Side-chain substitutions in an antibody Fv designed against a DDE endonuclease

The target is a DDE endonuclease from Pseudomonadota, or possibly one domain of it. Its binding site combines helices and loops, with a hydrophobic patch among polar and charged residues.

Target sequence: MKITLTDAQKEALELMHDTTRDGRVRDRIKAVLLASEGWTAQMIAQALRIHESTVNRHLKDYFSEEKLVPQNGGL

Starting Fv: VH: QVQLVQSGAEVKKPGSSVKVSCKASGGSAKLKSASWVRQAPGQGLEYLGWISVKLDLEKYNEKFKGRVTITADKSTSTAYMELSSLRSEDTAVYYCARNLLRGPGPGGEDYWGQGTMVTVSS VL: DVVMTQSPLSLPVTLGQPASISCRSSQSLVSDNGDNRLYWFQQRPGQSPRRLIYKASNRVSGVPDRFSGSGSGTDFTLKISRVEAEDVGVYYCMQFIQFPPTFGQGTKLEIK

Modelled complex:
Amino acid sequence: MKITLTDAQKEALELMHDTTRDGRVRDRIKAVLLASEGWTAQMIAQALRIHESTVNRHLKDYFSEEKLVPQNGGL
Amino acid sequence: QVQLVQSGAEVKKPGSSVKVSCKASGGSAKLKSASWVRQAPGQGLEYLGWISVKLDLEKYNEKFKGRVTITADKSTSTAYMELSSLRSEDTAVYYCARNLLRGPGPGGEDYWGQGTMVTVSS
Amino acid sequence: DVVMTQSPLSLPVTLGQPASISCRSSQSLVSDNGDNRLYWFQQRPGQSPRRLIYKASNRVSGVPDRFSGSGSGTDFTLKISRVEAEDVGVYYCMQFIQFPPTFGQGTKLEIK
Repeated sequence: MKITLTDAQKEALELMHDTTRDGRVRDRIKAVLLASEGWTAQMIAQALRIHESTVNRHLKDYFSEEKLVPQNGGL
Repeated sequence: QVQLVQSGAEVKKPGSSVKVSCKASGGSAKLKSASWVRQAPGQGLEYLGWISVKLDLEKYNEKFKGRVTITADKSTSTAYMELSSLRSEDTAVYYCARNLLRGPGPGGEDYWGQGTMVTVSS
Repeated sequence: DVVMTQSPLSLPVTLGQPASISCRSSQSLVSDNGDNRLYWFQQRPGQSPRRLIYKASNRVSGVPDRFSGSGSGTDFTLKISRVEAEDVGVYYCMQFIQFPPTFGQGTKLEIK
């Protein structure tokens, strides 16, 4: 799954990561930020020490809820 | 614009430890992440590990997992790599690098320190 | 670990002539997006490495257009259309499909 973040979105996620105590929410934010940097789900799973299927679920849930901005600026 | 300046060369005995520093300066000097790579004399490049200060993550090449520790100090924009239980085959130039694991683009150019020679001899 | 194999390891080239360096991986470097997770680096004598090519075929900003990358899957090539004196050094391929990133052995380019 490909994720592109604006600088504002990245900064907001970084702030949320610093302020959130729930480990699963923190892992979801880490997965999204690493994916936006071009990491594969396999590499993210290695870094977070979780299963690749969990990484894919985090990314899918983020994409579904956040309605990511189109990369080309739409039509 | 960003410069990575590493600590000076070291000569160490087998069984000891070395800690190499890497300070970011110029341009956007805030340290967000760093990689460490080494190069034995006349040999190729070998990846050691990575740290993300923002994400509280580090990941090591498992070849070195028990001997490599990578840390960072946000206040000084300095990353550190410590290698313990040194052996003669650890003799190498040690590089820090920024954005090595990120694709090029705005803010994504790779930057490398000048390298730190670590010599392990009895 | 993914094994990266370069050939040749030593490449003497006449100034102004083309050069070609091969890199082969022990497994496919194609990610789920279809991107080839293969990168080329240059290390000039006495200097730190620098990235030349990302995702197999894309030049980093500021890299001369005489450098081009090609290939897919497990077989990749770096080409220099006309070798210049400043191109002397060692060239490395690197994979970034899985951790740890791994490098080829390097190809030493020399002017003969």

Numbering is sequential along each chain. Binder residues are marked VH or VL, and unmarked residues belong to the target. Initially, VH CDR2 lies against Lys30, Leu34, Trp39 and Leu48, while VL CDR3 meets Trp39, Thr40, Gln42, Met43 and Gln46. Each mutant is made from and compared with the best design so far, called the reference. All structures and effects are computed, with no laboratory measurement.

The first mutant, VH L55V, shortens a leucine that rests against Lys30 and Leu34. The substitution is predicted to diminish binding, and the starting design remains the reference. The mutant cannot be placed reliably on the target, but valine may be too short to reach both residues.

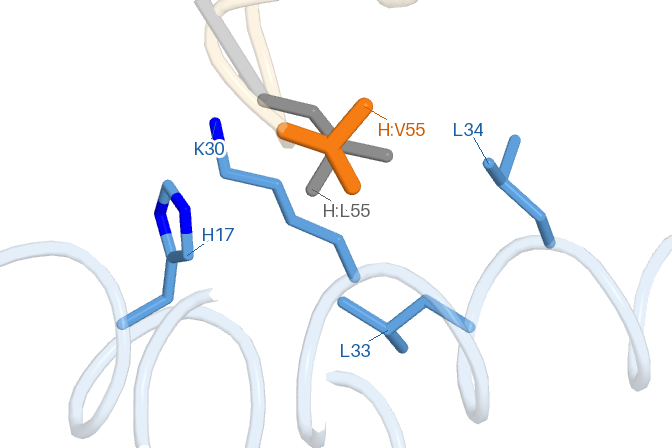
VH L55V, with the old side chain in gray, the new one in orange, and target His17, Lys30, Leu33 and Leu34 in blue. Throughout, dashed lines are the polar contacts of just the one model drawn; the discussion ignores those that don't recur across predictions.

VH L55I offers Lys30 and Leu34 an isomer of the same leucine. Predicted binding is essentially unchanged, so leucine stays. Isoleucine keeps both contacts, and VH Lys59 gains one with Ala47. Since isoleucine shares valine's β-branching, the difference between them probably lies in reach.

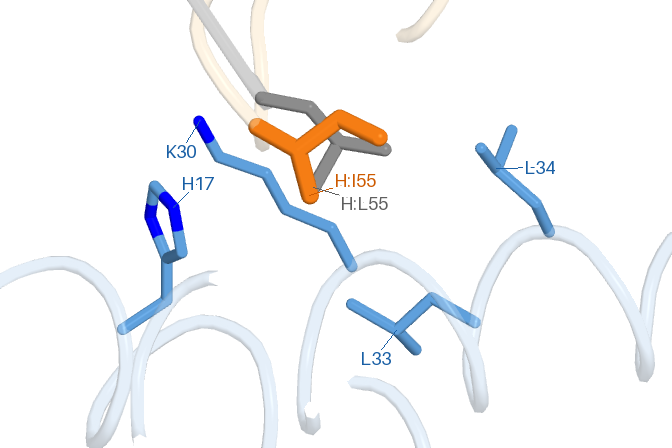
VH L55I beside target His17, Lys30, Leu33 and Leu34.

In VH CDR3, N99D puts a negative charge on a residue that has no persistent contact with the target. The complex is predicted to be about as stable as before, and the reference stands. Aspartate finds no lasting partner either, which likely explains the indifference.

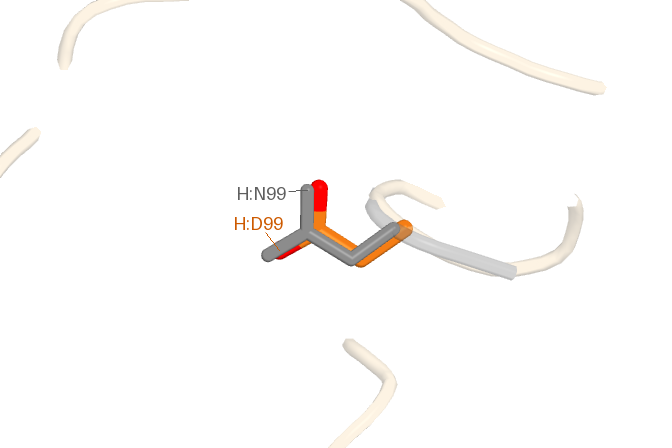
VH N99D, with no target residue near enough to be drawn.

VH L57A trims a CDR2 leucine that lies against Lys30 and Leu48. This is predicted to destabilize the complex severely, and it is discarded. No dependable arrangement of the partners emerges. A lone methyl group presumably cannot cover Leu48 and the aliphatic part of Lys30.

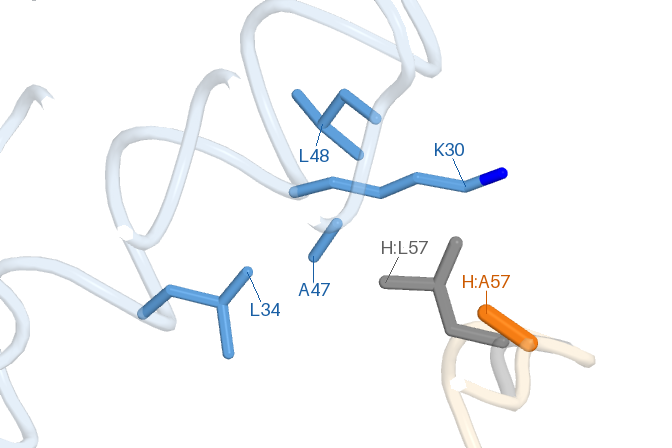
VH L57A laid onto the reference pose, with target Lys30, Leu34, Ala47 and Leu48.

VH L57W instead presents a large indole ring where leucine meets Lys30 and Leu48. The substitution is predicted to diminish binding, though less than alanine does, and leucine is kept. The new contacts are uncertain. Together, the two mutants suggest a space suited to a medium-sized hydrophobic side chain.

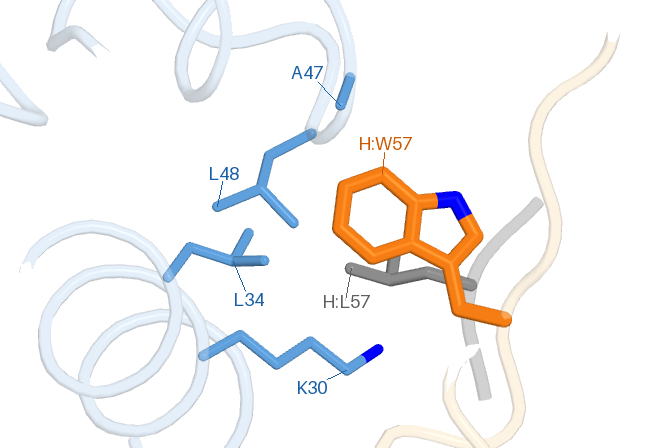
VH L57W near target Lys30, Leu34, Ala47 and Leu48.

VL F99N replaces a CDR3 phenylalanine that leans on Gln46 and also makes a backbone hydrogen bond with it. A destabilized complex is predicted, so the reference is unchanged. The mutant's position is poorly defined. Asparagine could in principle keep a backbone bond, making the loss of the ring's packing surface the likelier cause.

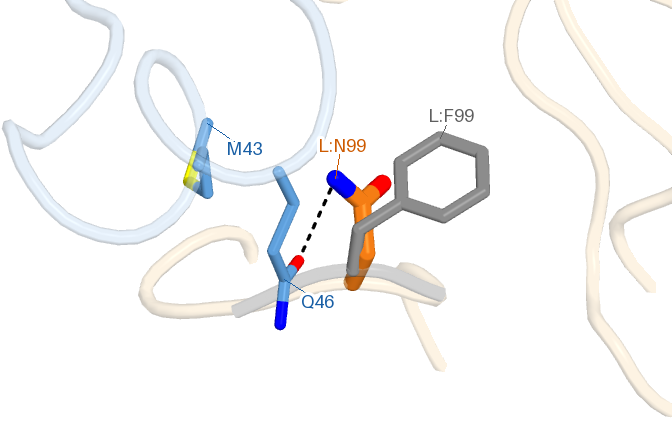
VL F99N with target Met43 and Gln46.

VH L55Y exchanges the leucine touching Lys30 and Leu34 for an aromatic residue. Tyrosine is predicted to diminish binding and is not retained. Its contacts cannot be assigned with confidence, but the ring may be too bulky for a position that accommodates leucine and isoleucine.

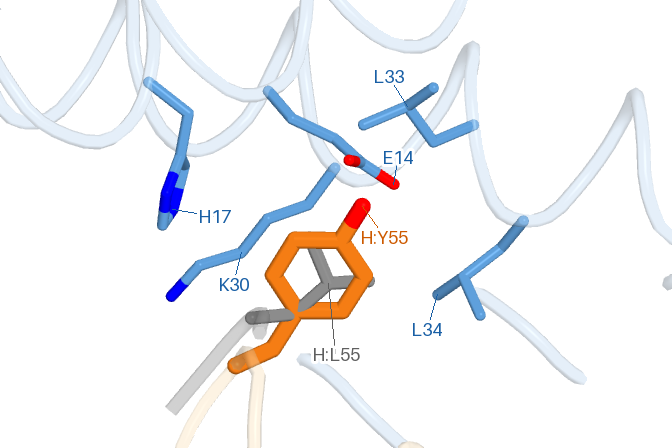
VH L55Y among target Glu14, His17, Lys30, Leu33 and Leu34.

VL F96L removes an aromatic ring that sits against Trp39 and Met43. This substitution is predicted to boost binding, and the mutant becomes the reference. Leucine keeps only the Met43 contact, but VL Phe99 now reaches both Trp39 and Met43. The smaller residue may let the loop settle more closely, apparently outweighing a new approach between the like charges of VL Lys55 and target Lys2.

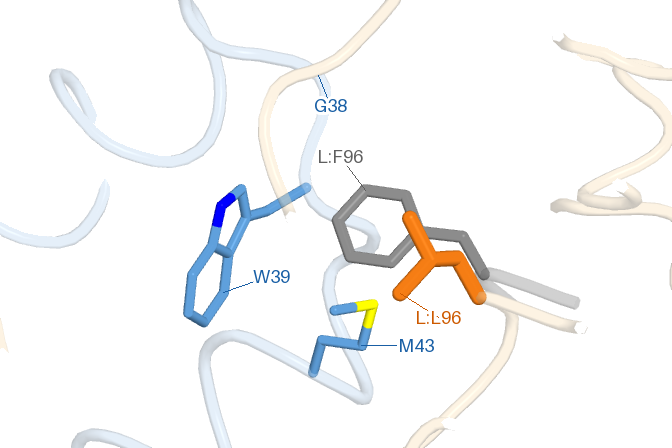
VL F96L beside target Gly38, Trp39 and Met43.

In the same loop, VL Q98P replaces a glutamine that lies along Gln42 and hydrogen-bonds to it. Proline is predicted to destabilize the complex greatly, so glutamine remains. No reliable bound structure is available. Proline lacks the side-chain amide and also restricts the backbone, which could disturb the hydrogen bonds made by neighboring VL Ile97 and VL Phe99.

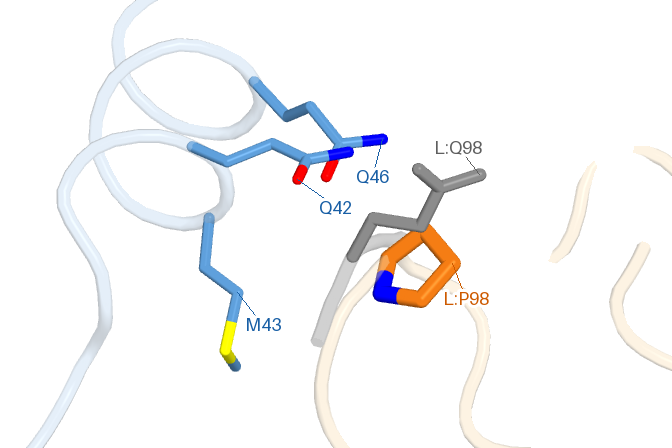
VL Q98P with target Gln42, Met43 and Gln46.

VL L96I moves the branch point of the leucine that contacts Met43. Little change in binding is predicted, and leucine carries forward. Isoleucine only grazes Thr40 and Met43, while VH Leu101 gains a contact with Met43 that may compensate for the looser fit.

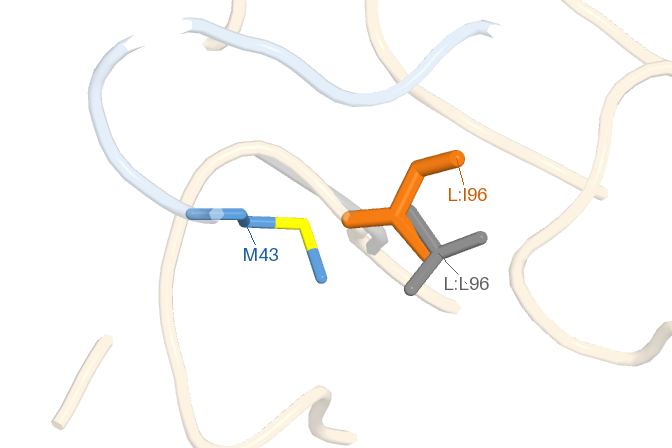
VL L96I next to target Met43.

VH K54N removes the charge of a lysine that rests on Glu14 and forms a salt bridge with Asp18. The predicted stability of the complex holds about level, leaving the reference as it is. Asparagine hydrogen-bonds to Glu14 instead, so one polar interaction seems to stand in for another.

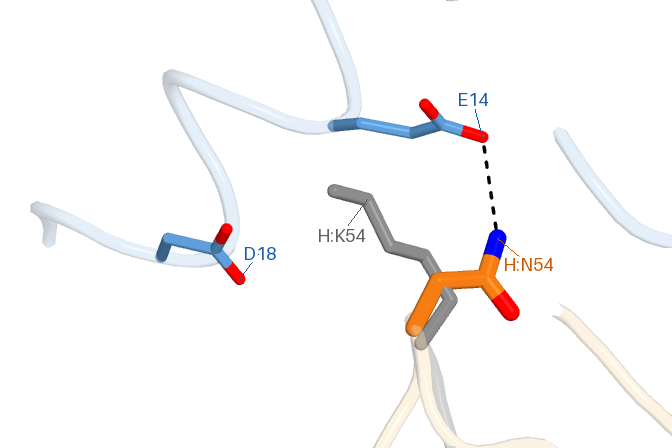
VH K54N with target Glu14 and Asp18.

VH R102Y changes a CDR3 arginine that only brushes Glu37. The substitution is predicted to diminish binding and is set aside. Although tyrosine lies against Glu37 and Gly38, the main-chain hydrogen bond between VH Gly103 and Glu37 disappears. That bond, or the positive charge near Glu37, is probably worth more than the added packing.

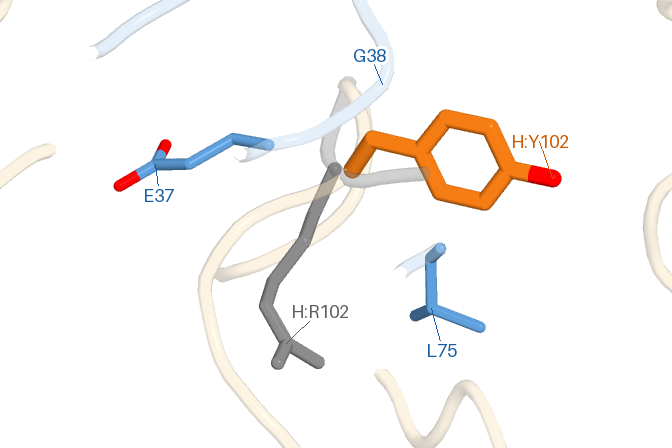
VH R102Y near target Glu37, Gly38 and Leu75.

VH G103Y adds a large side chain to the glycine whose backbone bonds to that of Glu37. The predicted effect is about neutral, and glycine stays. Tyrosine preserves the hydrogen bond and adds a contact with Gly38. There appears to be room for a ring here, but little to gain from it.

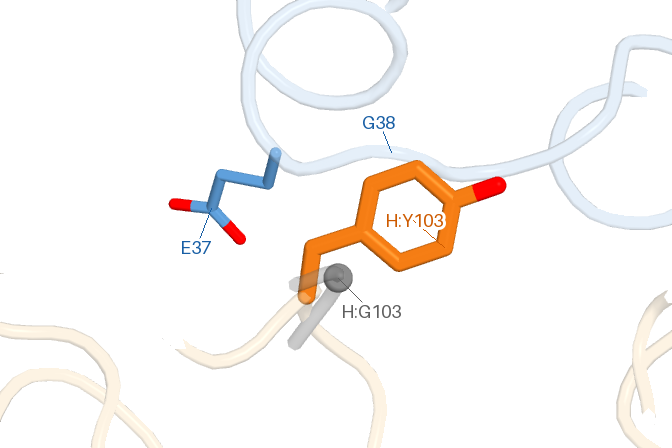
VH G103Y beside target Glu37 and Gly38.

In VL CDR1, R37F replaces an arginine that hydrogen-bonds to the Gly38 backbone and touches Thr40. Phenylalanine is predicted to stabilize the complex, and it joins VL Leu96 in the reference. The ring keeps the Thr40 contact and gives up the hydrogen bond, so contacts alone do not explain the gain. A rigid, nonpolar side chain may cost less to bury than a flexible, charged one.

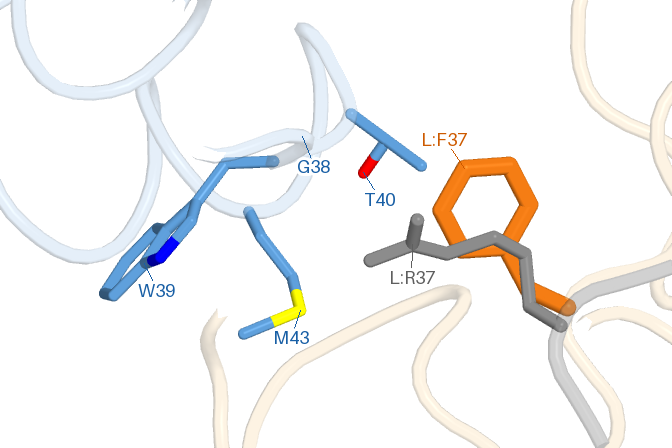
VL R37F with target Gly38, Trp39, Thr40 and Met43.

VH W50I puts a smaller hydrophobic residue in place of the tryptophan spanning Leu34 and Trp39. It is predicted to diminish binding sharply, and tryptophan is retained. The mutant has no well-defined placement. Isoleucine probably lacks the broad, flat surface needed to cover both target residues.

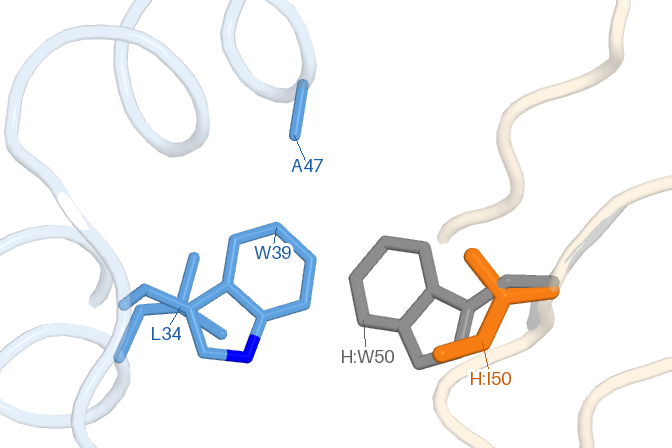
VH W50I laid onto the reference pose, with target Leu34, Trp39 and Ala47.

VH P104N alters a CDR3 proline that makes no consistent contact with the target. The substitution is predicted to boost binding and enters the reference. Asparagine hydrogen-bonds to the Ser36 backbone and rests against Gly38. VH Arg102 leaves the vicinity of Lys10 and forms a salt bridge with Glu37, although VH Lys32 now brings its own positive charge near Lys10. The salt bridge of VH Lys54, whose partner varies between structures, shifts from Glu14 to Asp18. The gain plausibly reflects both the new hydrogen bond and a loop freed from proline's constraint.

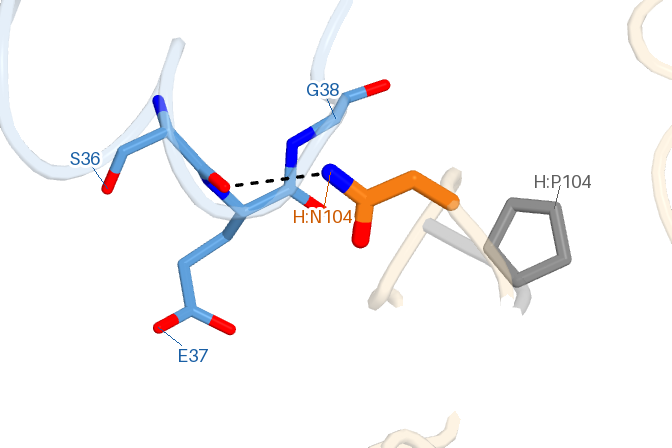
VH P104N beside target Ser36, Glu37 and Gly38.

VH G103D introduces a carboxylate at the glycine that pairs with the Glu37 backbone. This is predicted to destabilize the complex, so glycine is kept. Aspartate loses the hydrogen bond and merely skims Glu37 and Gly38. VH Arg102 and VH Asn104 gain packing against Glu37, but the arginine again nears Lys10, and VL Phe99 loses touch with Trp39. Because tyrosine is tolerated here in an earlier reference, repulsion from Glu37 is a likelier cause than size.

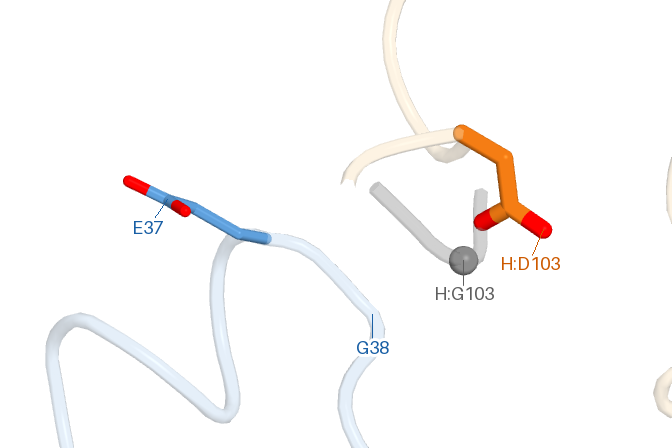
VH G103D with target Glu37 and Gly38.

The best design combines VL F96L, VL R37F and VH P104N. Together they are predicted to boost binding greatly over the starting Fv, and the interface is modelled with confidence.

Final Fv: VH: QVQLVQSGAEVKKPGSSVKVSCKASGGSAKLKSASWVRQAPGQGLEYLGWISVKLDLEKYNEKFKGRVTITADKSTSTAYMELSSLRSEDTAVYYCARNLLRGNGPGGEDYWGQGTMVTVSS VL: DVVMTQSPLSLPVTLGQPASISCRSSQSLVSDNGDNFLYWFQQRPGQSPRRLIYKASNRVSGVPDRFSGSGSGTDFTLKISRVEAEDVGVYYCMQLIQFPPTFGQGTKLEIK

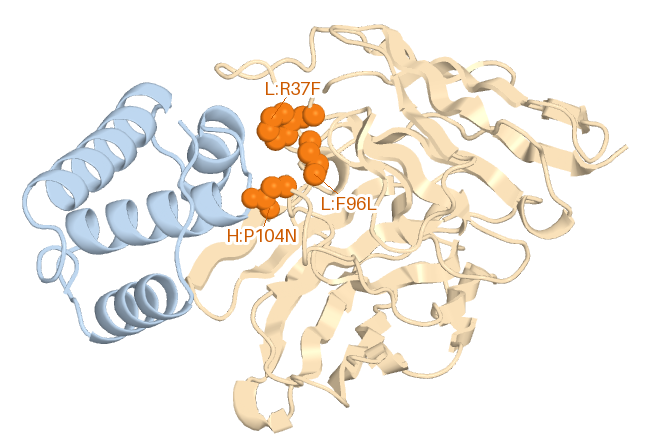
The final complex, with the target in pale blue, the binder in pale orange, and side chains that differ from the start as orange spheres.

Against this target, the predictions favor well-fitted hydrophobic side chains. VH needs a broad aromatic residue at position 50 over Leu34 and Trp39, leucine or isoleucine at 55 against Lys30 and Leu34, and leucine at 57 against Lys30 and Leu48. VL does best with leucine or isoleucine at 96 beside Met43, phenylalanine at 99 across Trp39, Met43 and Gln46, and phenylalanine at 37 against Thr40.

The favored polar contacts are VL Gln98 with Gln42, VH Arg102 with Glu37, the backbone of VH position 103 with that of Glu37, and VH Asn104 with the Ser36 backbone. VH positions 54 and 99 tolerate the polar alternatives tried. The predictions argue against shrinking VH positions 50, 55 or 57, placing large rings at VH 55, 57 or 102, exchanging VL Phe99 for a small polar residue, and introducing proline at VL 98 or a negative charge at VH 103.